# Fitting a minibinder to the small subunit of benzoate 1,2-dioxygenase

On the small subunit of bacterial benzoate 1,2-dioxygenase, a stretch of strand lies among loops and a helix, forming a surface that mixes hydrophobic and charged side chains. An 85-residue minibinder was modeled over this patch.

Target sequence: MAIDIQLLAQVADCLLEEAACLDQRRWDDWLALYEDDCVFWLPAWDDDDVLNEDPDTQLSLIYLEGKPRLEERIWRIRSGLSSSLLRMPRVTHLVTNVRLAGARDGCQLVSANFQTDAFKHDEKRVDFFFGTYRYALRRRAEGFGIVHKKVVINNDIIPRQLDVFSV

Starting binder: GEEEKRRRLRELKGDLVEYVEEFRAKNPRPITAKDIVDFMRENYGDVISESELDRIYDVFSKSKQLPYLDPYDIYDSIIRLLEKQ

Predicted structure:
Amino acid sequence: MAIDIQLLAQVADCLLEEAACLDQRRWDDWLALYEDDCVFWLPAWDDDDVLNEDPDTQLSLIYLEGKPRLEERIWRIRSGLSSSLLRMPRVTHLVTNVRLAGARDGCQLVSANFQTDAFKHDEKRVDFFFGTYRYALRRRAEGFGIVHKKVVINNDIIPRQLDVFSV
Amino acid sequence: GEEEKRRRLRELKGDLVEYVEEFRAKNPRPITAKDIVDFMRENYGDVISESELDRIYDVFSKSKQLPYLDPYDIYDSIIRLLEKQ
């Protein structure tokens, strides 16, 4: 079957816009990308090669069900102060290998790879977050809204300050 | 009753976050499932049963990534496990 190049470009643009919002700390723009009934989910690895796939009975690194939970997370980021020397890290998202992954329940499914580089100026440390994305996107009048973002981090050791801006 | 348990579990959020942050500041070793469950037993054992604590332990001890979680996410996982049991 032929790849729908226009659809691919549109879904890739959605993923890249999300990354740009996070890199640029455009929190309200980031929140606007998400649907009211969204899920934001980072499952944890259980054993060496077994991923937890049931957030109700297994550990997740992050599991936010509903847009109010994302809003609360952003509120915490905007208002939270660590030590007087700690700063928000400088992050860059690299999003690659974007592929259409079918459709389900009126949503376009999309897969991608990612790497987020985070520089913590106060600690002079570079942290890396890397793995895979799986999205369910709902078409809007203009562009797409995010219904489901599943992020698998492929590292057992998770750097500190894992949050929504890390992935 | 149920209202008292809900209130105590809301208090757990702040207590757990403080415990995890203090643990990480004071200890060179990573926090473990046992550390978290022992804290909960000591401070919330009157509202969280041993069978609930055992289930939380079983879930948390299976993940190598647990020591690196944000304490708010640890709390969210605990509440989800308690609500689904």

A script chose the mutations, and each mutant was built on and compared with the best design so far, the incumbent. All structures and outcomes were computed rather than measured, so they may be mistaken. Mutations are always in the binder, and the residues they contact belong to the target.

## 1. Lys64→Arg/Asp76→Gly

Lys64, in the loop between binder helices 3 and 4, only grazed the target, while Asp76 in helix 4 formed a salt bridge with Arg69. In the model, this pair appeared to leave binding about the same, and the incumbent stayed. Arg64 gained a salt bridge to Asp156 and hydrogen bonds to the backbone of Asp46 and Asp47, while Gly76 had no lasting contact. Gain and loss may have canceled.

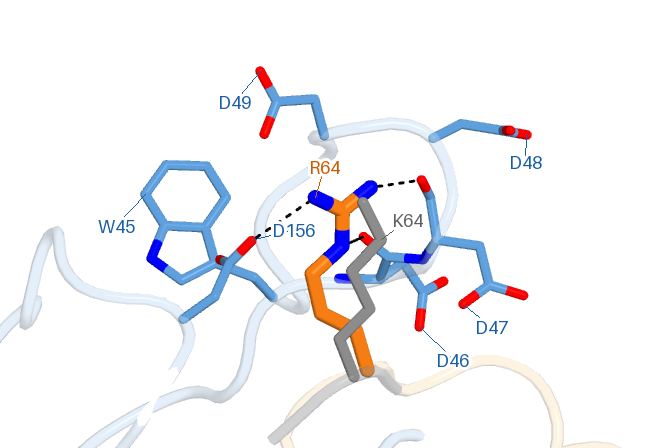
Lys64→Arg near target Asp46, Asp47 and Asp156, with the old side chain gray, the new one orange and target residues blue. Only one of the repeated predictions is pictured each time, with dashes for its possible hydrogen bonds; the description keeps to bonds found in a majority of the models.

## 2. Leu69→Ile/Asp76→Ser

Loop residue Leu69 rested against Leu59 and Leu61, and Asp76 paired with Arg69. According to the structural model, the mutations increased binding, and this mutant became the incumbent. Ile69 kept both leucine contacts, while Ser76 gave up the salt bridge. Isoleucine may fit the hydrophobic patch better, but the contacts do not explain the gain.

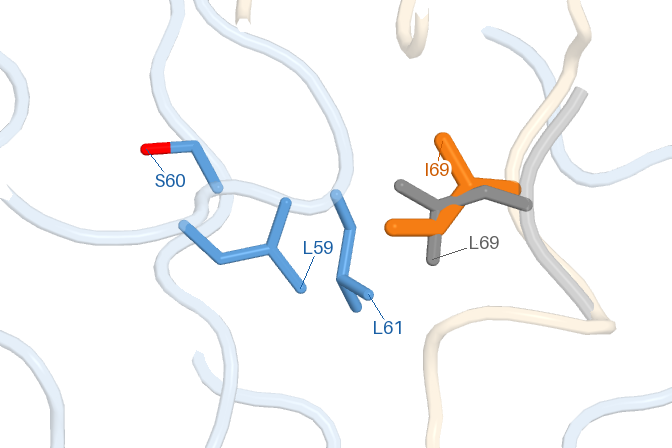
Leu69→Ile beside target Leu59, Ser60 and Leu61.

## 3. Tyr72→Trp/Asp73→Thr

In helix 4, Tyr72 leaned on Arg76, while Asp73 touched Ile62 and formed a salt bridge with Arg73. After these mutations, predicted affinity was lower. Trp72 still met Arg76, but Thr73 hardly reached the target, making the lost charge pair a plausible cause.

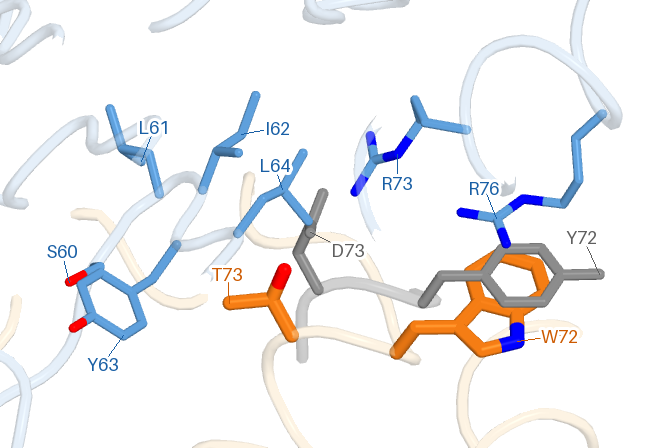
Tyr72→Trp/Asp73→Thr with target Ile62, Arg73 and Arg76.

## 4. Tyr68→Gln/Arg80→Glu

Tyr68 in the loop covered Ile157 and Ile158. Arg80 in helix 4 lay against Tyr63 and formed salt bridges with Asp56 and Glu65. With both replaced, binding was predicted to be far poorer. Gln68 found backbone hydrogen bonds but left Ile157, and Glu80 put a negative charge beside Asp56 and Glu65, probably turning attraction into repulsion.

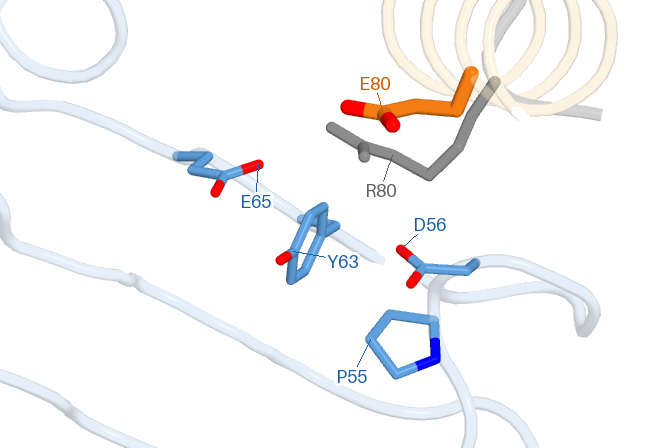
Arg80→Glu with target Asp56, Tyr63 and Glu65.

## 5. Glu21→Asn/Ile79→Val

Glu21 in helix 1 brushed Ser82, and Ile79 in helix 4 had no regular partner on the target. The variant was modeled as about equally effective, so the incumbent held. Neither new residue engaged the target, which may be why little changed.

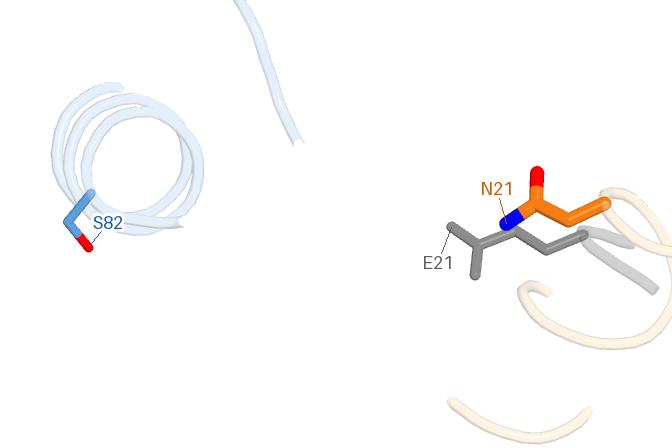
Glu21→Asn near target Ser82.

## 6. Tyr72→Lys/Arg80→Gln

Tyr72 rested on Arg76, and Arg80 paired with Asp56 and Glu65. For this variant, binding was expected to fall far below the incumbent's. Gln80 hydrogen-bonded to Asp56 and touched Tyr63 but could not form salt bridges, suggesting that polarity is no substitute for charge here. Lys72 still met Arg76, where like charges may have added a penalty.

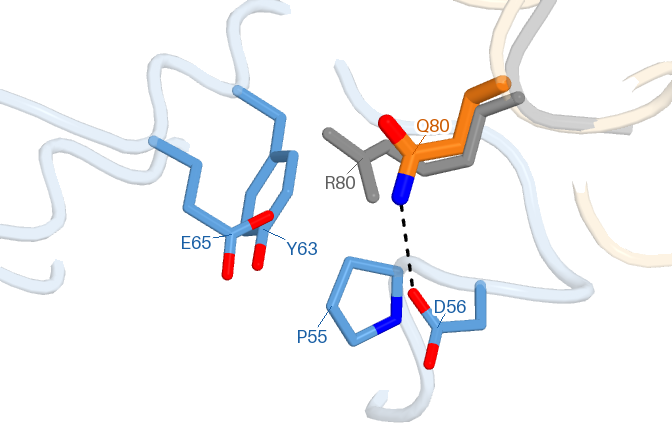
Arg80→Gln with target Asp56, Tyr63 and Glu65.

## 7. Asp73→Tyr/Leu81→Asn

Asp73 paired with Arg73, and Leu81, late in helix 4, sat against Thr57. When modeled, the two mutations appeared to impair binding severely. Tyr73 touched Ile62 and Leu64 and hydrogen-bonded to Arg73, while Asn81 only skimmed Asp56. The added packing apparently could not make up for losing Asp73's charge and the Thr57 contact, even though binder Asp70 now paired with Arg73.

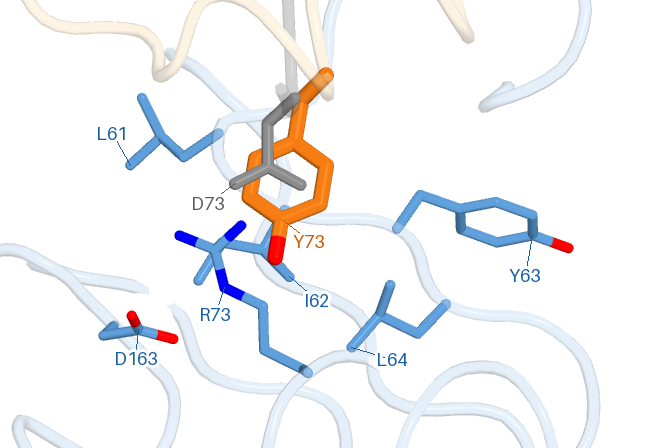
Asp73→Tyr among target Ile62, Leu64 and Arg73.

## 8. Lys13→Tyr/Lys84→Tyr

Lys13 in helix 1 formed a salt bridge with Glu72, and Lys84 in helix 4 touched Asp56. According to the model, the tyrosines left binding roughly unchanged, and they were not kept. Tyr13 lost contact, while Tyr84 lay against Asp56 and Thr57. Either the salt bridge mattered little or the new packing offset its loss.

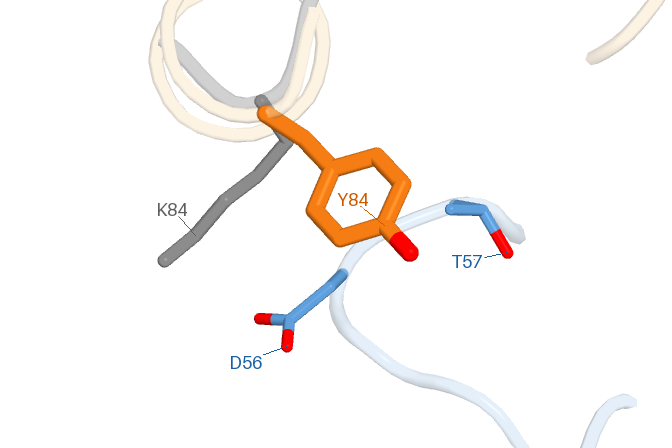
Lys84→Tyr beside target Asp56 and Thr57.

## 9. Gln65→Arg/Tyr68→Glu

Loop residue Gln65 hydrogen-bonded to the backbone of Trp45 and Asn155, and Tyr68 covered Ile157 and Ile158. After the mutations, computed affinity was much lower. Arg65 traded those hydrogen bonds for a salt bridge with Asp156, and Glu68 lost Ile157. Charged side chains seem ill suited to replace the backbone bonding and hydrophobic cover.

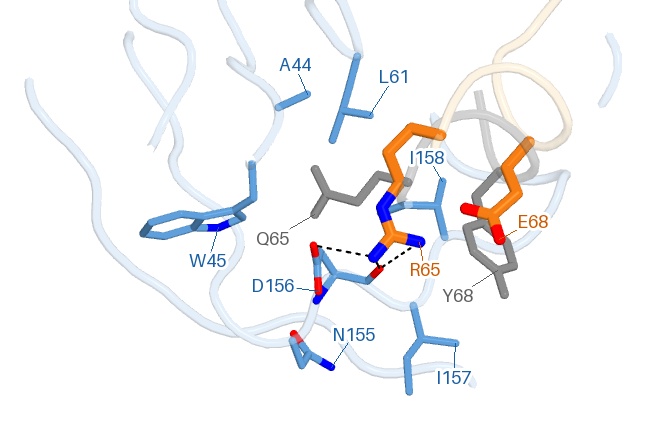
Gln65→Arg/Tyr68→Glu with target Trp45 and Asn155 through Ile158.

## 10. Glu21→Arg/Arg55→Tyr

Glu21 lightly touched Ser82, as Arg55 in helix 3 did Thr57. With these changes, binding was predicted to be better, and the mutant took over as incumbent. Arg21 settled against Ser83, while Tyr55 only grazed Asp56 and Thr57. Arginine's longer reach may have helped, though such modest contacts leave the cause unclear.

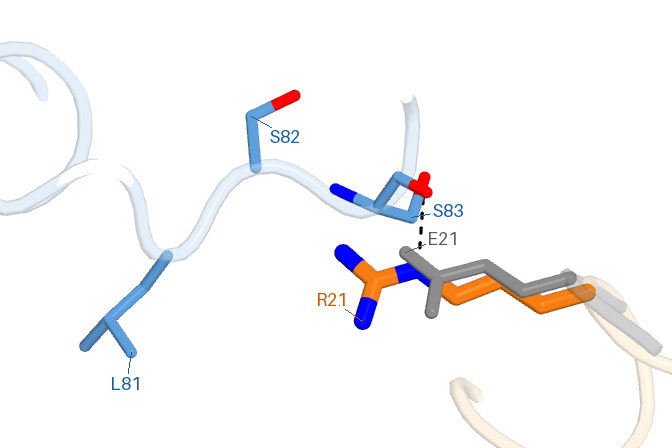
Glu21→Arg near target Leu81, Ser82 and Ser83.

## 11. Val59→His/Gln65→Ile

Val59 in helix 3 nestled against Thr57, Gln58 and Leu59, while Gln65 held the backbone of Trp45 and Asn155. The variant was modeled as a much weaker binder than the incumbent. His59 kept only Thr57. Ile65 found hydrophobic partners, including Leu59 and Leu61, but its side chain cannot hydrogen-bond. Both losses probably contributed.

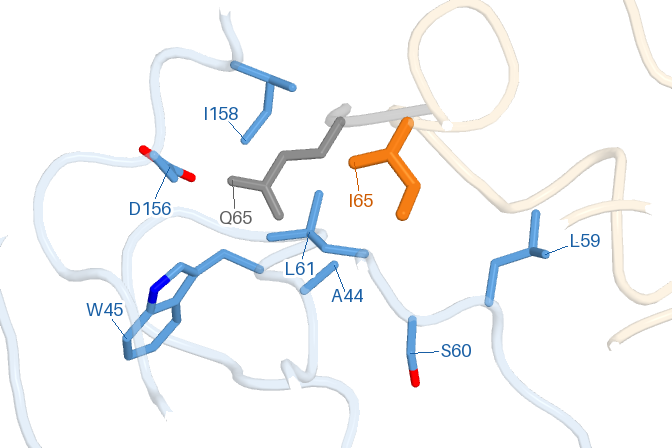
Gln65→Ile among target Ala44, Trp45, Leu59 and Leu61.

## 12. Asp73→Val/Leu81→His

Asp73 contacted Ile62 and Arg73, and Leu81 touched Thr57. Once both were mutated, binding was expected to decrease. The binder shifted on the target, with Val73 meeting Leu61 and Leu162 and His81 making only glancing contact. The missing salt bridge to Arg73 was again a suspect, although the shift complicates that reading.

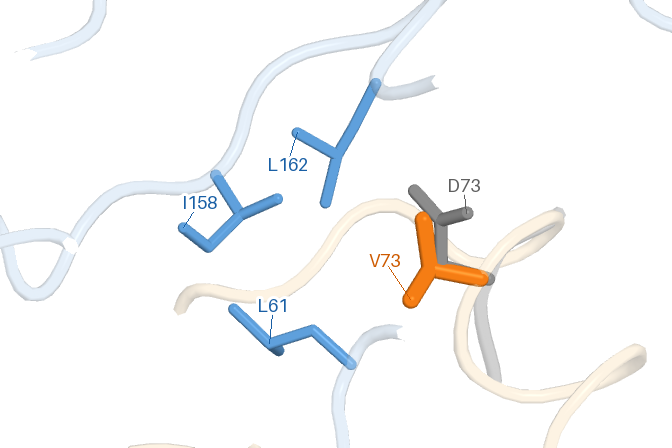
Asp73→Val near target Leu61, Ile158 and Leu162, with the old binder superimposed on the new pose.

## 13. Lys62→Arg/Gln65→Tyr

Lys62 in helix 3 shared a backbone-to-backbone hydrogen bond with Asp47, and Gln65 linked Trp45 and Asn155. Modeled together, the mutations appeared to impair binding. Arg62 preserved its backbone bond. Tyr65 kept glutamine's packing and bonded to Asn155 and Asp156, but not to Trp45, suggesting that this particular hydrogen bond matters.

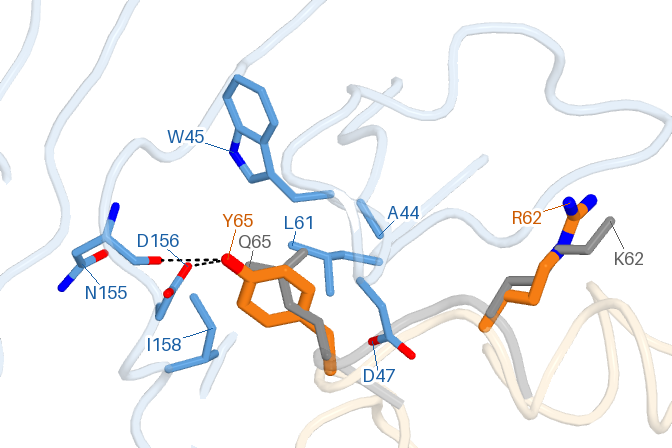
Lys62→Arg/Gln65→Tyr with target Trp45, Asp47, Asn155 and Asp156.

## 14. Val59→Thr/Ser63→Tyr

Val59 lay along Thr57 through Leu59, while loop residue Ser63 touched Leu59 and hydrogen-bonded to the Trp45 backbone. According to the model, the mutations decreased binding. Thr59 retained only Gln58. The new tyrosine spread over Ala44, Trp45 and their neighbors without serine's hydrogen bond, so broader contact may have come at the expense of a precise fit.

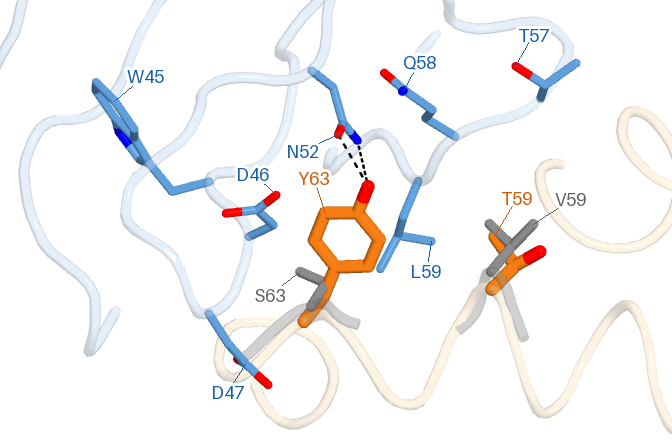
Val59→Thr/Ser63→Tyr with target Trp45, Asn52, Gln58 and Leu59.

## 15. Tyr68→Trp/Asp73→Trp

Tyr68 sat on Ile157 and Ile158, and Asp73 paired with Arg73. After both became tryptophan, predicted affinity was far lower. Trp68 kept the same partners. Trp73 touched Ile62 and Arg73 and bonded to the Leu162 backbone, but lacked the salt bridge. That loss, perhaps compounded by bulk, is the likeliest explanation.

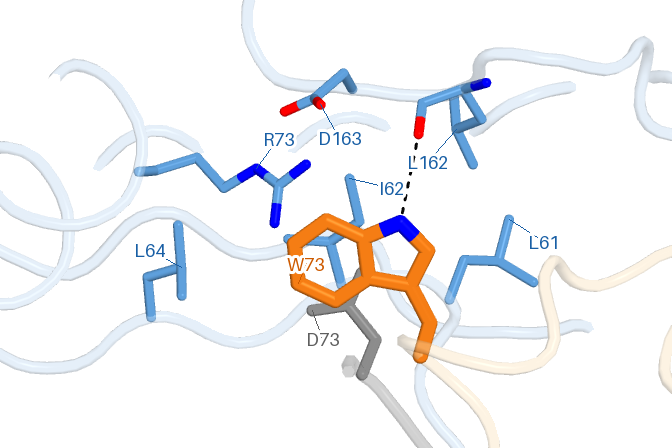
Asp73→Trp among target Ile62, Arg73 and Leu162.

## 16. Gln65→Phe/Leu66→His

Gln65 bonded to Trp45 and Asn155, and its loop neighbor Leu66 rested on Leu59. This variant's binding was expected to drop relative to the incumbent's. Phe65 scarcely met the target, while His66 moved onto Leu61, Asp156 and Ile157. Binder Ser63 also lost its bond to Trp45, suggesting an unfavorable rearrangement of the loop.

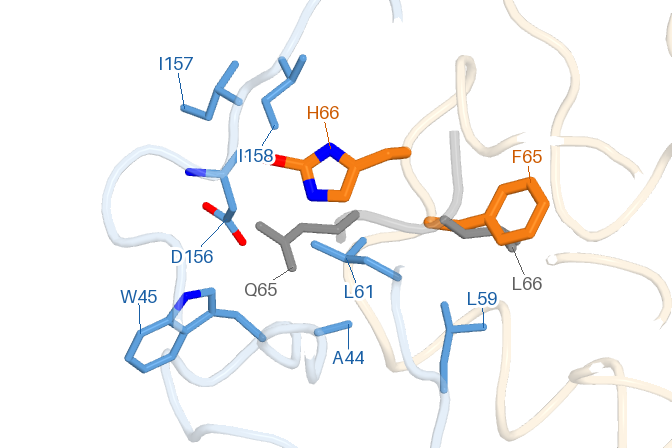
Gln65→Phe/Leu66→His with target Trp45, Leu59, Leu61 and Asp156.

## 17. Leu66→Val/Ser77→Asn

Leu66 contacted Leu59, while Ser77 in helix 4 only just reached Leu59 and Ser60. With these mutations, binding was predicted to be better, making this mutant the incumbent. Val66 drew back from Leu59, but Asn77 pressed against it and hydrogen-bonded to the Ser60 backbone. The longer amide side chain plausibly closed a gap that serine could not.

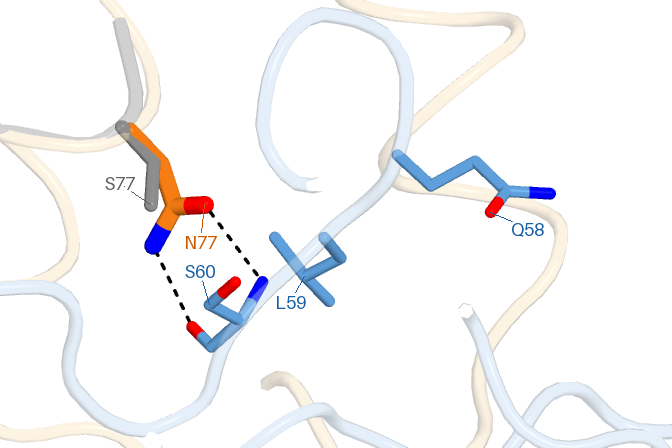
Ser77→Asn beside target Gln58, Leu59 and Ser60.

## 18. Lys62→Asp/Leu81→Tyr

Lys62 held its backbone bond with Asp47, and Leu81 touched Thr57. The variant was computed to be a far weaker binder than the incumbent. Asp62 kept the bond but brought negative charge toward an acidic loop. Tyr81 bonded to the backbone of Gln58 and Leu59, yet binder Arg80 lost its hydrogen bond to Tyr63 and its salt bridge to Glu65. Repulsion, disturbance of Arg80 or both may be responsible.

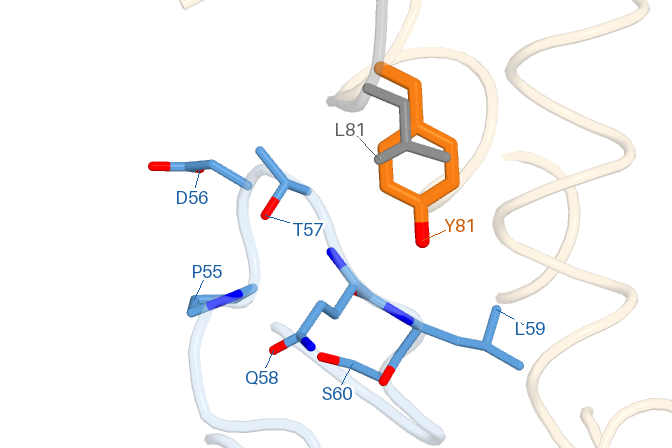
Leu81→Tyr alongside target Asp56 through Leu59.

## What this target wants

The best design was mutant 17, which carried Leu69→Ile/Asp76→Ser, Glu21→Arg/Arg55→Tyr and Leu66→Val/Ser77→Asn and was predicted to bind far better than the start.

Final binder: GEEEKRRRLRELKGDLVEYVREFRAKNPRPITAKDIVDFMRENYGDVISESELDYIYDVFSKSKQVPYIDPYDIYSNIIRLLEKQ

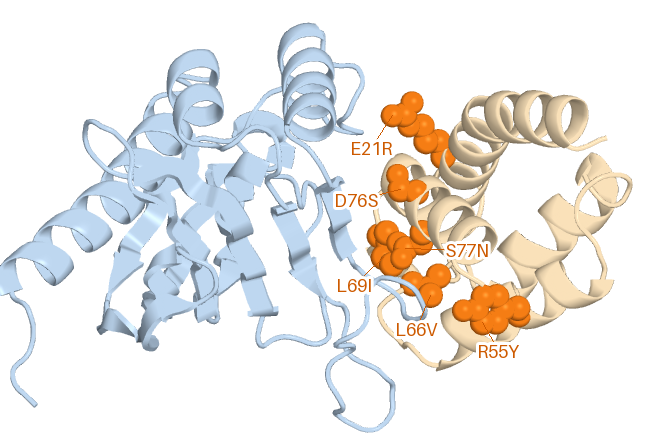
The final complex, with the target pale blue, the binder pale orange and side chains that differ from the start as orange spheres.

Because mutations came in pairs, preferences at single positions remain inferences. On binder helix 4, the predictions favor complementary charges: Asp73 facing target Arg73, and Arg80 facing target Asp56 and Glu65. They also favor neutral polar side chains that reach the target's backbone, with Ser63 bonding to Trp45, Gln65 to Trp45 and Asn155, and Asn77 to Ser60.

Around these, the predictions favor snug hydrophobic packing: binder Val59, Phe60 and Ile69 on target Leu59, Tyr68 on target Ile157 and Ile158, and Leu81 on target Thr57. Binder positions 13, 21, 76 and 84 appear more tolerant of change.

The changes to avoid are removing the charge at binder position 73 or 80, replacing Gln65, and putting aromatic bulk at 63, 73 or 81. In these models, extra contact rarely paid when it displaced a central salt bridge or backbone hydrogen bond.